A methionine on a beta strand, with two phenylalanines nearby and glutamates around the margins, marks this site on [ribosomal protein bS18]-alanine N-acetyltransferase from Nitrosomonadales.

Target sequence: MSAVLNNAPSFRPMCLDDLDKVMASELKIYSHPWTFGNFRDSLNAGYSCWIYEYGESLIGYGLVMLAAGEAHLLNVGIAKEWQRQGMGRKLMQHLIKVSREYQAEFMFLEVRPSNIPAIRLYEDIGFNEMAIRKNYYPAHGGREDAVLMGMTL

The starting design is a helical minibinder of 94 residues: MSSRLTRREYMEELHEKEYKDRLELTDNKFPKMVELFGGDPEAIERRFRSNIMVLRGYLIKKLGLTEEQASEILNAMWEVFRAKMRELRRRRGR

Backbone model:
Amino acid sequence: MSAVLNNAPSFRPMCLDDLDKVMASELKIYSHPWTFGNFRDSLNAGYSCWIYEYGESLIGYGLVMLAAGEAHLLNVGIAKEWQRQGMGRKLMQHLIKVSREYQAEFMFLEVRPSNIPAIRLYEDIGFNEMAIRKNYYPAHGGREDAVLMGMTL
Amino acid sequence: MSSRLTRREYMEELHEKEYKDRLELTDNKFPKMVELFGGDPEAIERRFRSNIMVLRGYLIKKLGLTEEQASEILNAMWEVFRAKMRELRRRRGR
Repeated sequence: MSAVLNNAPSFRPMCLDDLDKVMASELKIYSHPWTFGNFRDSLNAGYSCWIYEYGESLIGYGLVMLAAGEAHLLNVGIAKEWQRQGMGRKLMQHLIKVSREYQAEFMFLEVRPSNIPAIRLYEDIGFNEMAIRKNYYPAHGGREDAVLMGMTL
Repeated sequence: MSSRLTRREYMEELHEKEYKDRLELTDNKFPKMVELFGGDPEAIERRFRSNIMVLRGYLIKKLGLTEEQASEILNAMWEVFRAKMRELRRRRGR
């Protein structure tokens, strides 16, 4: 039989059954992770939510709200064992593609100023700083600003 | 401190703040744009033009500025950017 083997990483829509794996990875990646409820509510709201996987292995996940001609990146994560291998760029490229297919004109995201690697990736992709939202994020011993970034699609 | 701005007064203050902030950011971020594109003037301008397009949408749709107010800010940003580009070209155009 000449079946096509799926040996390449691929993207598929997220479903509720994915949330245990997503949460396990989220808790390892972020000091201030989303809750299970945040992910569940995003799925129930009908946001564009994606799994990046290789076989049964979770590479990452990304969640985008598409509204009013805009795409808002709500959360993106790459599982620790897959980091620093270009997977973040590939996930972002997929989310951008999905957003263009829905005819969004702009994509926006927020990022901690301390997250230098993410900011460099976003700038390489085409994002520019739009605004600073003071004391937006929780942080150890206080709050941290958010950098709002945006790009044309 | 407890005085209440009218909607018009609030929007005028927001416009003035954004005007100032955007000029400062344009000036302060220019060296990073030069670094990102290896000093290539055409690539730097393409990125700045893209930023202008997304910022216009942000100023109007998210902040509620008028098209005229947004245009004033963006035109001022272009003036700062062009001055920085003239400086860059002088260094490269020996």

Nothing here is measured in a lab: the structures are computed, and each effect is called from a model's assessment of the interface. Every mutation is in the binder, and each mutant is made from and compared with the working design, the best so far.

Q: Categorise M53F with V54W: affinity-enhancing, affinity-reducing or affinity-neutral.

A: Strongly affinity-reducing, by prediction. On helix 2, Met53 rests against target Thr152, while Val54 nestles among target Phe106, Phe108, Met130, Gly150 and Met151. The mutant cannot be placed reliably on the target. Crowding is plausible, but neither mutation can be blamed alone.

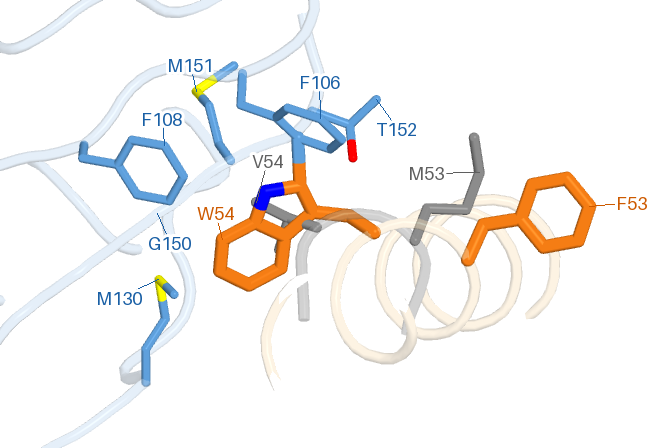
M53F and V54W, with old side chains gray and new ones orange, beside target Phe106, Phe108, Met130 and Thr152 in blue. These views use one predicted model apiece and draw its polar contacts as dashes; the text counts only contacts that most of the models share.

Q: K61R would impair recognition of the target. True?

A: Not true; predicted recognition stays steady. Lys61 on helix 2 only grazes target Ala68 and Glu70. Arginine forms a salt bridge with target Glu105 and leans on Phe106, yet these contacts bring no evident gain, and lysine stays.

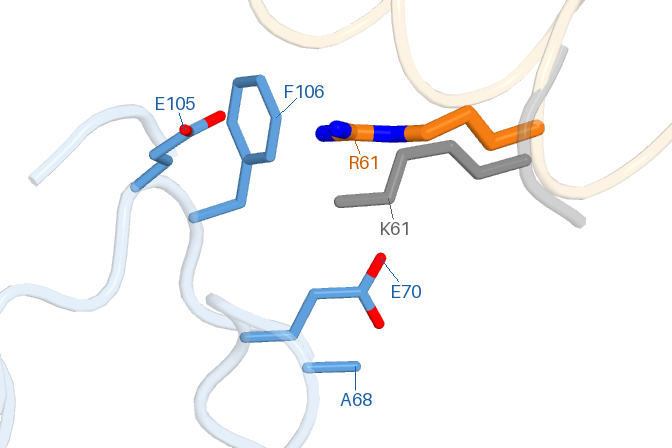
K61R with target Ala68, Glu70, Glu105 and Phe106.

Q: What is the expected affinity change for R47Q?

A: A decrease. Arg47 on helix 2 hydrogen-bonds to the backbone of target Glu123 and lies against Gly126 and Asn128. Glutamine is shorter and uncharged, so it may fail to reach that backbone, though the mutant's placement is too uncertain to tell.

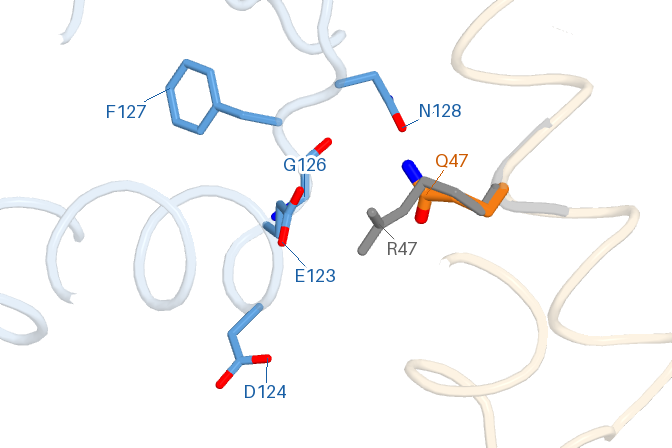
R47Q laid onto the earlier design's pose, near target Glu123, Gly126 and Asn128.

Q: Would N51W hurt the binder's grip on the target?

A: No, it is predicted to improve it greatly. Asn51 on helix 2 touches target Asn128. Tryptophan keeps that contact and adds a hydrogen bond to the backbone of target Glu129. A broad, rigid ring bearing an NH donor seems well suited to this strand. N51W enters the working design.

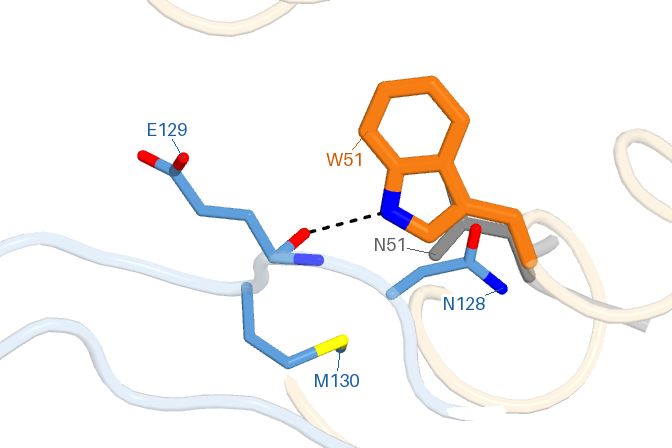
N51W with target Asn128, Glu129 and Met130.

Q: Is W51Q affinity-enhancing, affinity-reducing or affinity-neutral?

A: Sharply affinity-reducing in the model. Glutamine still meets target Asn128 but loses the backbone bond to Glu129, and binder Arg47 loses its own contact with Asn128. Both amides tried here could donate a hydrogen bond, so tryptophan's size and geometry probably make the difference. Trp51 stays.

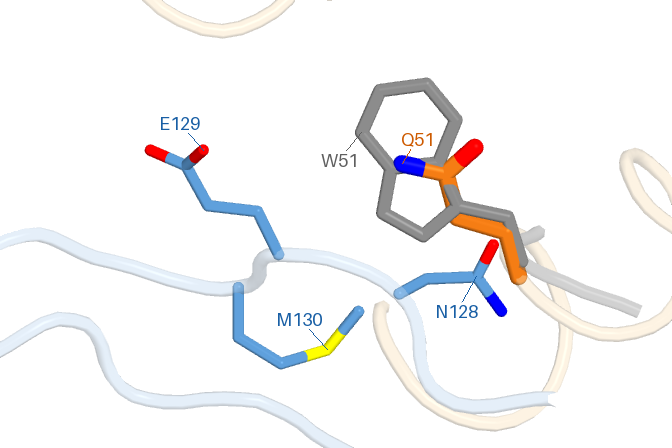
W51Q with target Asn128, Glu129 and Met130.

Q: N28R would impair recognition of the target. True?

A: Not true; recognition is predicted to improve. Asn28 on helix 1 has no lasting contact with the target, whereas arginine forms a salt bridge with target Glu129. Longer reach and complementary charge likely account for the gain. N28R is carried forward.

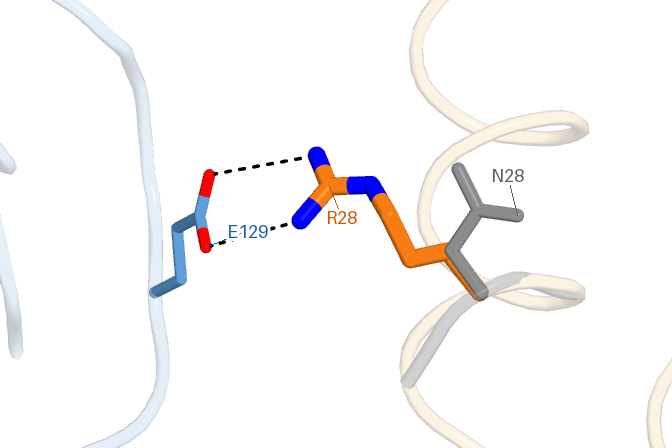
N28R with target Glu129.

Q: What affinity change is expected for K62L?

A: A decrease. Lys62 on helix 2 pairs with target Glu70, while leucine finds no steady partner. A nonpolar side chain may suit this acidic margin poorly, especially with nothing else holding Glu70. The mutation is set aside.

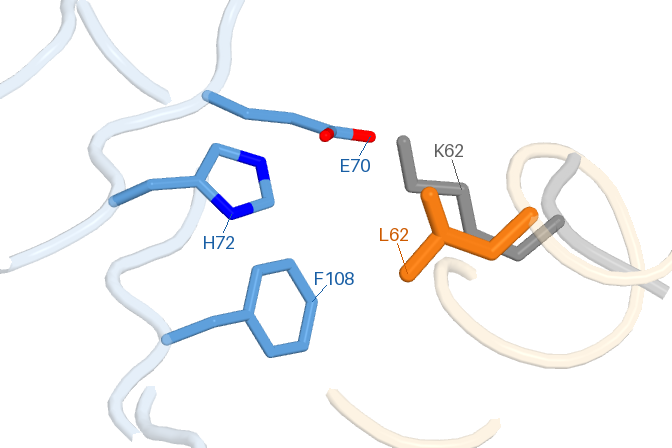
K62L with target Glu70, His72 and Phe108.

Q: Would G57Y with K62E hurt the binder's grip?

A: No, the modelled grip improves. Gly57 on helix 2 makes no steady contact, but tyrosine hydrogen-bonds to target Glu70 and presses against it, Phe106 and Phe108. Meanwhile, K62E replaces a salt bridge with a like charge near Glu70. Tyrosine looks the likelier contributor, although this pair alone cannot establish that. Both mutations join the working design.

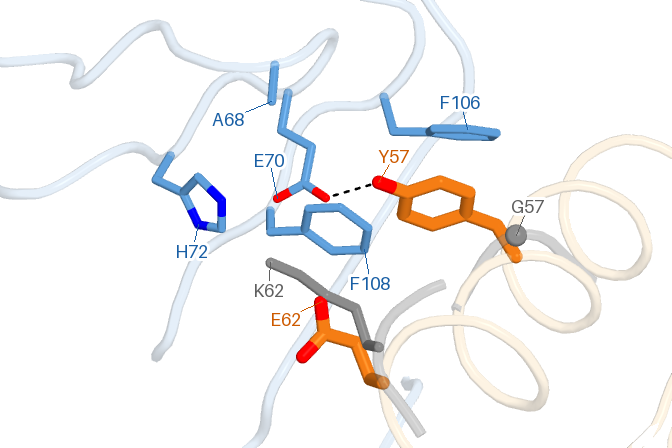
G57Y and K62E with target Glu70, Phe106 and Phe108.

Q: Categorise K29W: affinity-enhancing, affinity-reducing or affinity-neutral.

A: Affinity-enhancing, as computed. Lys29 on helix 1 forms salt bridges with target Glu123 and Glu129, and tryptophan trades them for a hydrogen bond to Asn128. The contacts alone do not explain why that trade pays. K29W is kept.

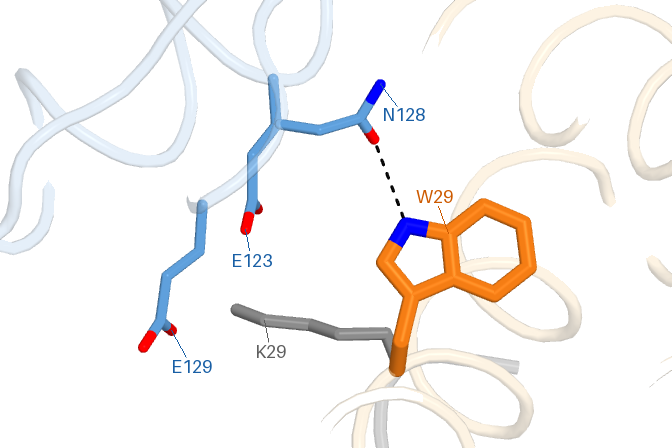
K29W with target Glu123, Asn128 and Glu129.

Q: E62K would impair recognition of the target. True?

A: Not true; modelled recognition is about the same. Lysine removes the like charge and restores the salt bridge with target Glu70, to little effect. This points to Tyr57 as the source of the earlier paired gain. The working design retains Glu62.

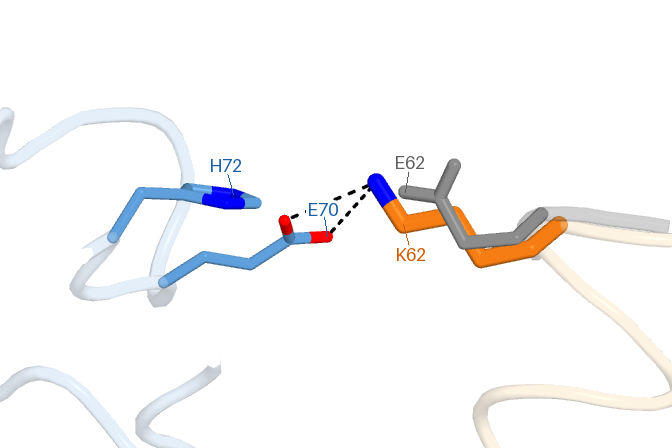
E62K with target Glu70 and His72.

Q: What is the expected affinity change for M53A?

A: None to speak of. Met53 lies against target Thr152, while alanine only brushes Thr152 and Phe106. The methionine's contact therefore seems dispensable, though with nothing gained it stays.

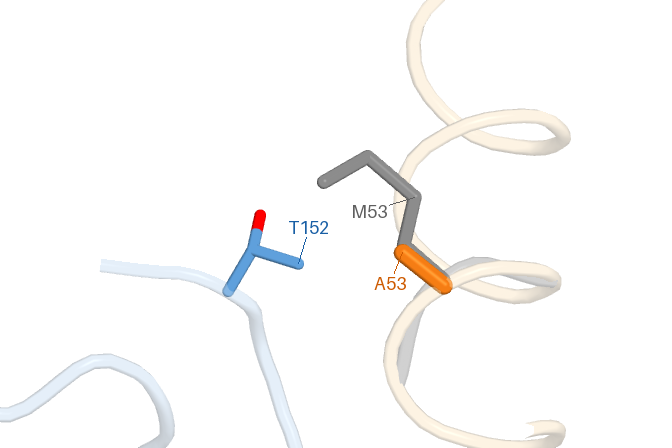
M53A with target Thr152.

Q: Would K84H loosen the binder's hold?

A: No, predicted binding holds steady. Position 84 is on helix 3, where neither lysine nor histidine keeps in contact with the target. The working design is unchanged.

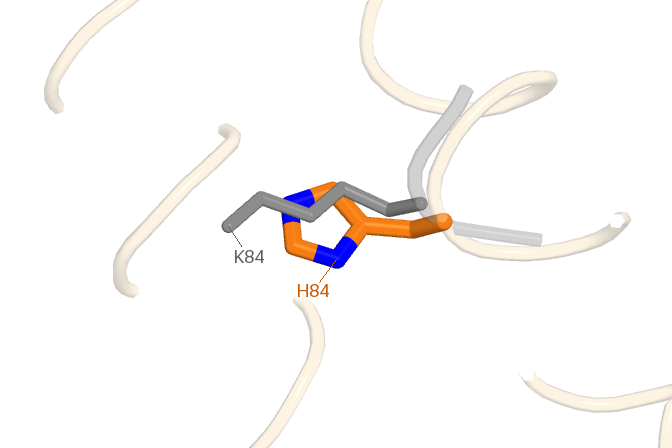
K84H, with no target residue close enough to be drawn.

Q: Is W29T affinity-enhancing, affinity-reducing or affinity-neutral?

A: Affinity-neutral, by prediction. Threonine gives up the hydrogen bond and scarcely reaches target Asn128. The benefit of K29W may thus come from removing lysine, perhaps because neighbouring binder Arg28 already supplies positive charge. Trp29 remains.

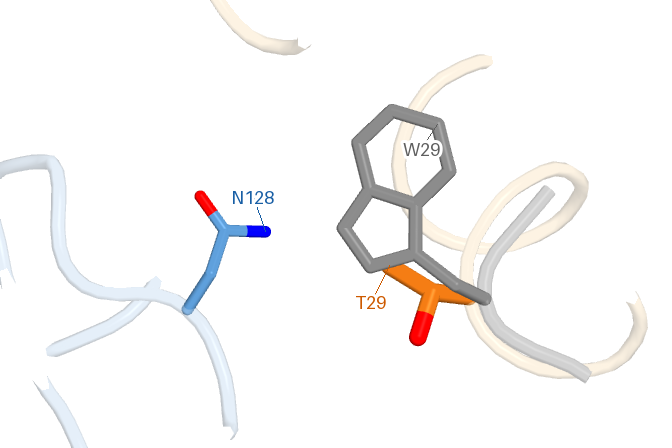
W29T with target Asn128.

Q: E62Q would impair recognition of the target. True?

A: Not true; computed recognition stays level. Glutamine removes the negative charge beside target Glu70 and just skims Glu70 and Phe108. Any repulsion from binder Glu62 apparently costs little, and the mutation is not kept.

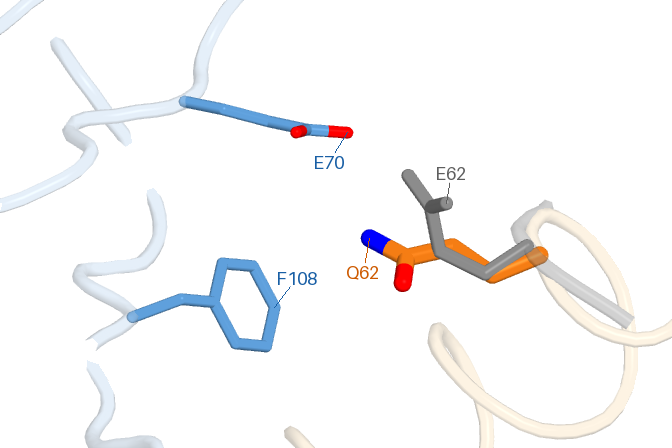
E62Q with target Glu70 and Phe108.

Q: What affinity change is expected for K61R in the present working design?

A: Essentially none. Lys61 has only a glancing contact with target Glu70, and arginine is similarly marginal at Ala68 and Glu70. Its earlier salt bridge to target Glu105 does not recur. Lysine again stays.

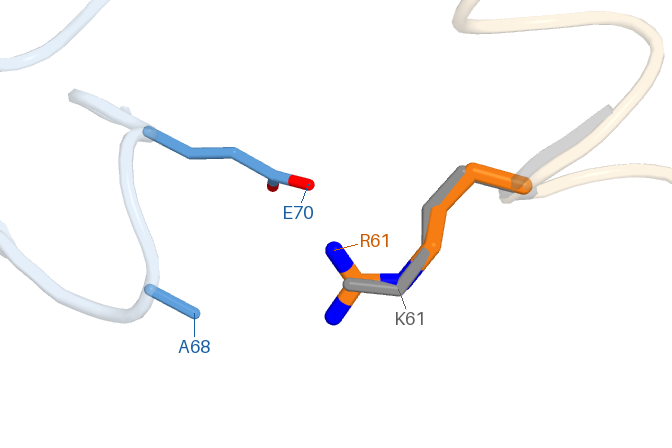
K61R with target Ala68 and Glu70.

Q: Would R47L with Y57V hurt the binder's grip?

A: Yes, predicted binding weakens greatly. Arg47 bonds to the backbone of target Glu123, and Tyr57 bonds to target Glu70 while covering Phe106 and Phe108. Leucine and valine side chains can make neither bond, and no dependable bound arrangement emerges. Both losses may matter, but their shares cannot be separated. Neither mutation is kept.

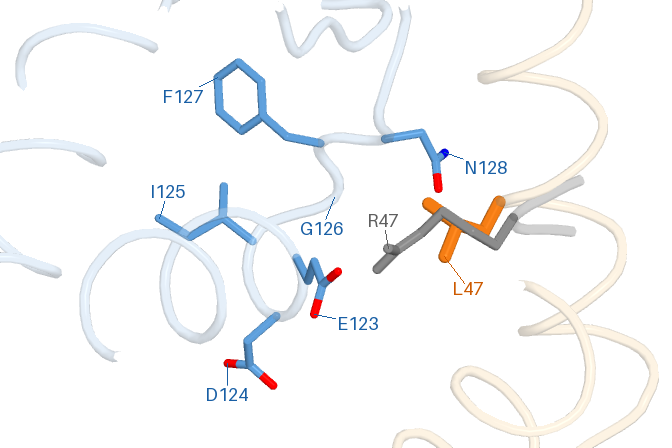
R47L with target Glu123, Gly126 and Asn128.

Q: Categorise L36I: affinity-enhancing, affinity-reducing or affinity-neutral.

A: Affinity-neutral in the model. Leu36 on helix 1 hardly meets target Glu123 and Asp124, while isoleucine settles against Glu123. A little more nonpolar contact with a charged residue probably offers little. Leucine remains.

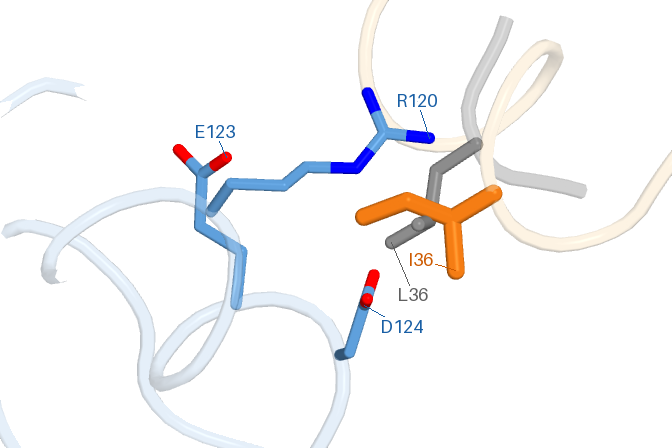
L36I with target Arg120, Glu123 and Asp124.

Q: E62R would impair recognition of the target. True?

A: Not true; recognition is expected to hold steady. Arginine turns the like-charge pairing with target Glu70 into a salt bridge but, like lysine, gains nothing clear. Perhaps charge here matters little once binder Tyr57 engages that glutamate. Glu62 stays.

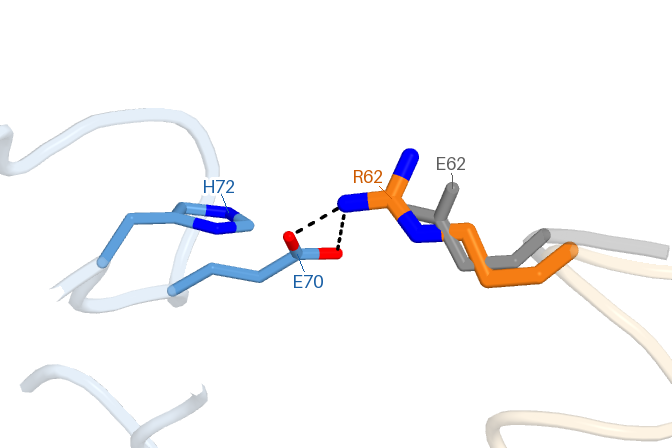
E62R with target Glu70 and His72.

The best design in the series carries N28R, K29W, N51W, G57Y and K62E. It ranks far above the start, and its interface is predicted with confidence.

Final sequence: MSSRLTRREYMEELHEKEYKDRLELTDRWFPKMVELFGGDPEAIERRFRSWIMVLRYYLIKELGLTEEQASEILNAMWEVFRAKMRELRRRRGR

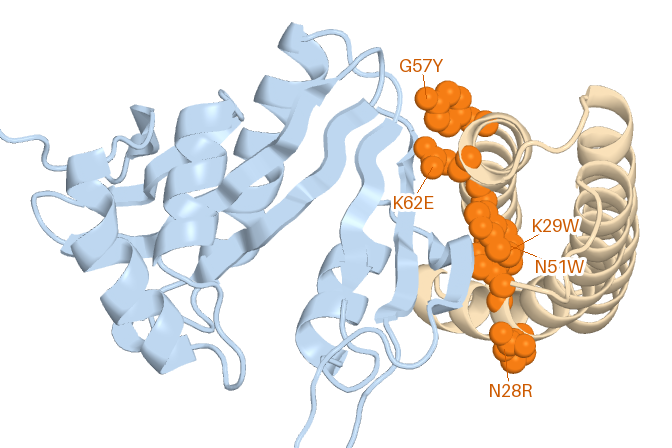
The whole final complex, with the target pale blue, the binder pale orange and side chains that differ from the start as orange spheres.

The predictions favor a binder whose helix 2 lies across the target's strands and combines packing with hydrogen bonds. They prefer the long donor Arg47 at the backbone of target Glu123, the broad ring of Trp51 at target Asn128 and Glu129, and Tyr57, an aromatic with a polar tip, between target Glu70 and the two phenylalanines. Compact Val54 occupies the hydrophobic centre, and binder Leu55 and Tyr58 also cover target Met130. Binder Arg22, Lys32 and Ser50 add polar links to the target's Met130 backbone, Glu123 and Thr152, respectively. None of these six binder residues is tested alone.

On helix 1, the predictions favor arginine at 28, although its salt bridge is not among the final design's contacts, and either tryptophan or threonine over lysine at 29. Position 53 tolerates alanine, positions 36, 61 and 84 accept the substitutions tried, and position 62 takes polar side chains of any charge once Tyr57 is present. The changes to avoid are amides at 51, glutamine at 47, aliphatic residues at 47 and 57 together, bulky aromatics at 53 and 54 together, and leucine at 62, at least without Tyr57. An added salt bridge does not by itself promise better predicted binding.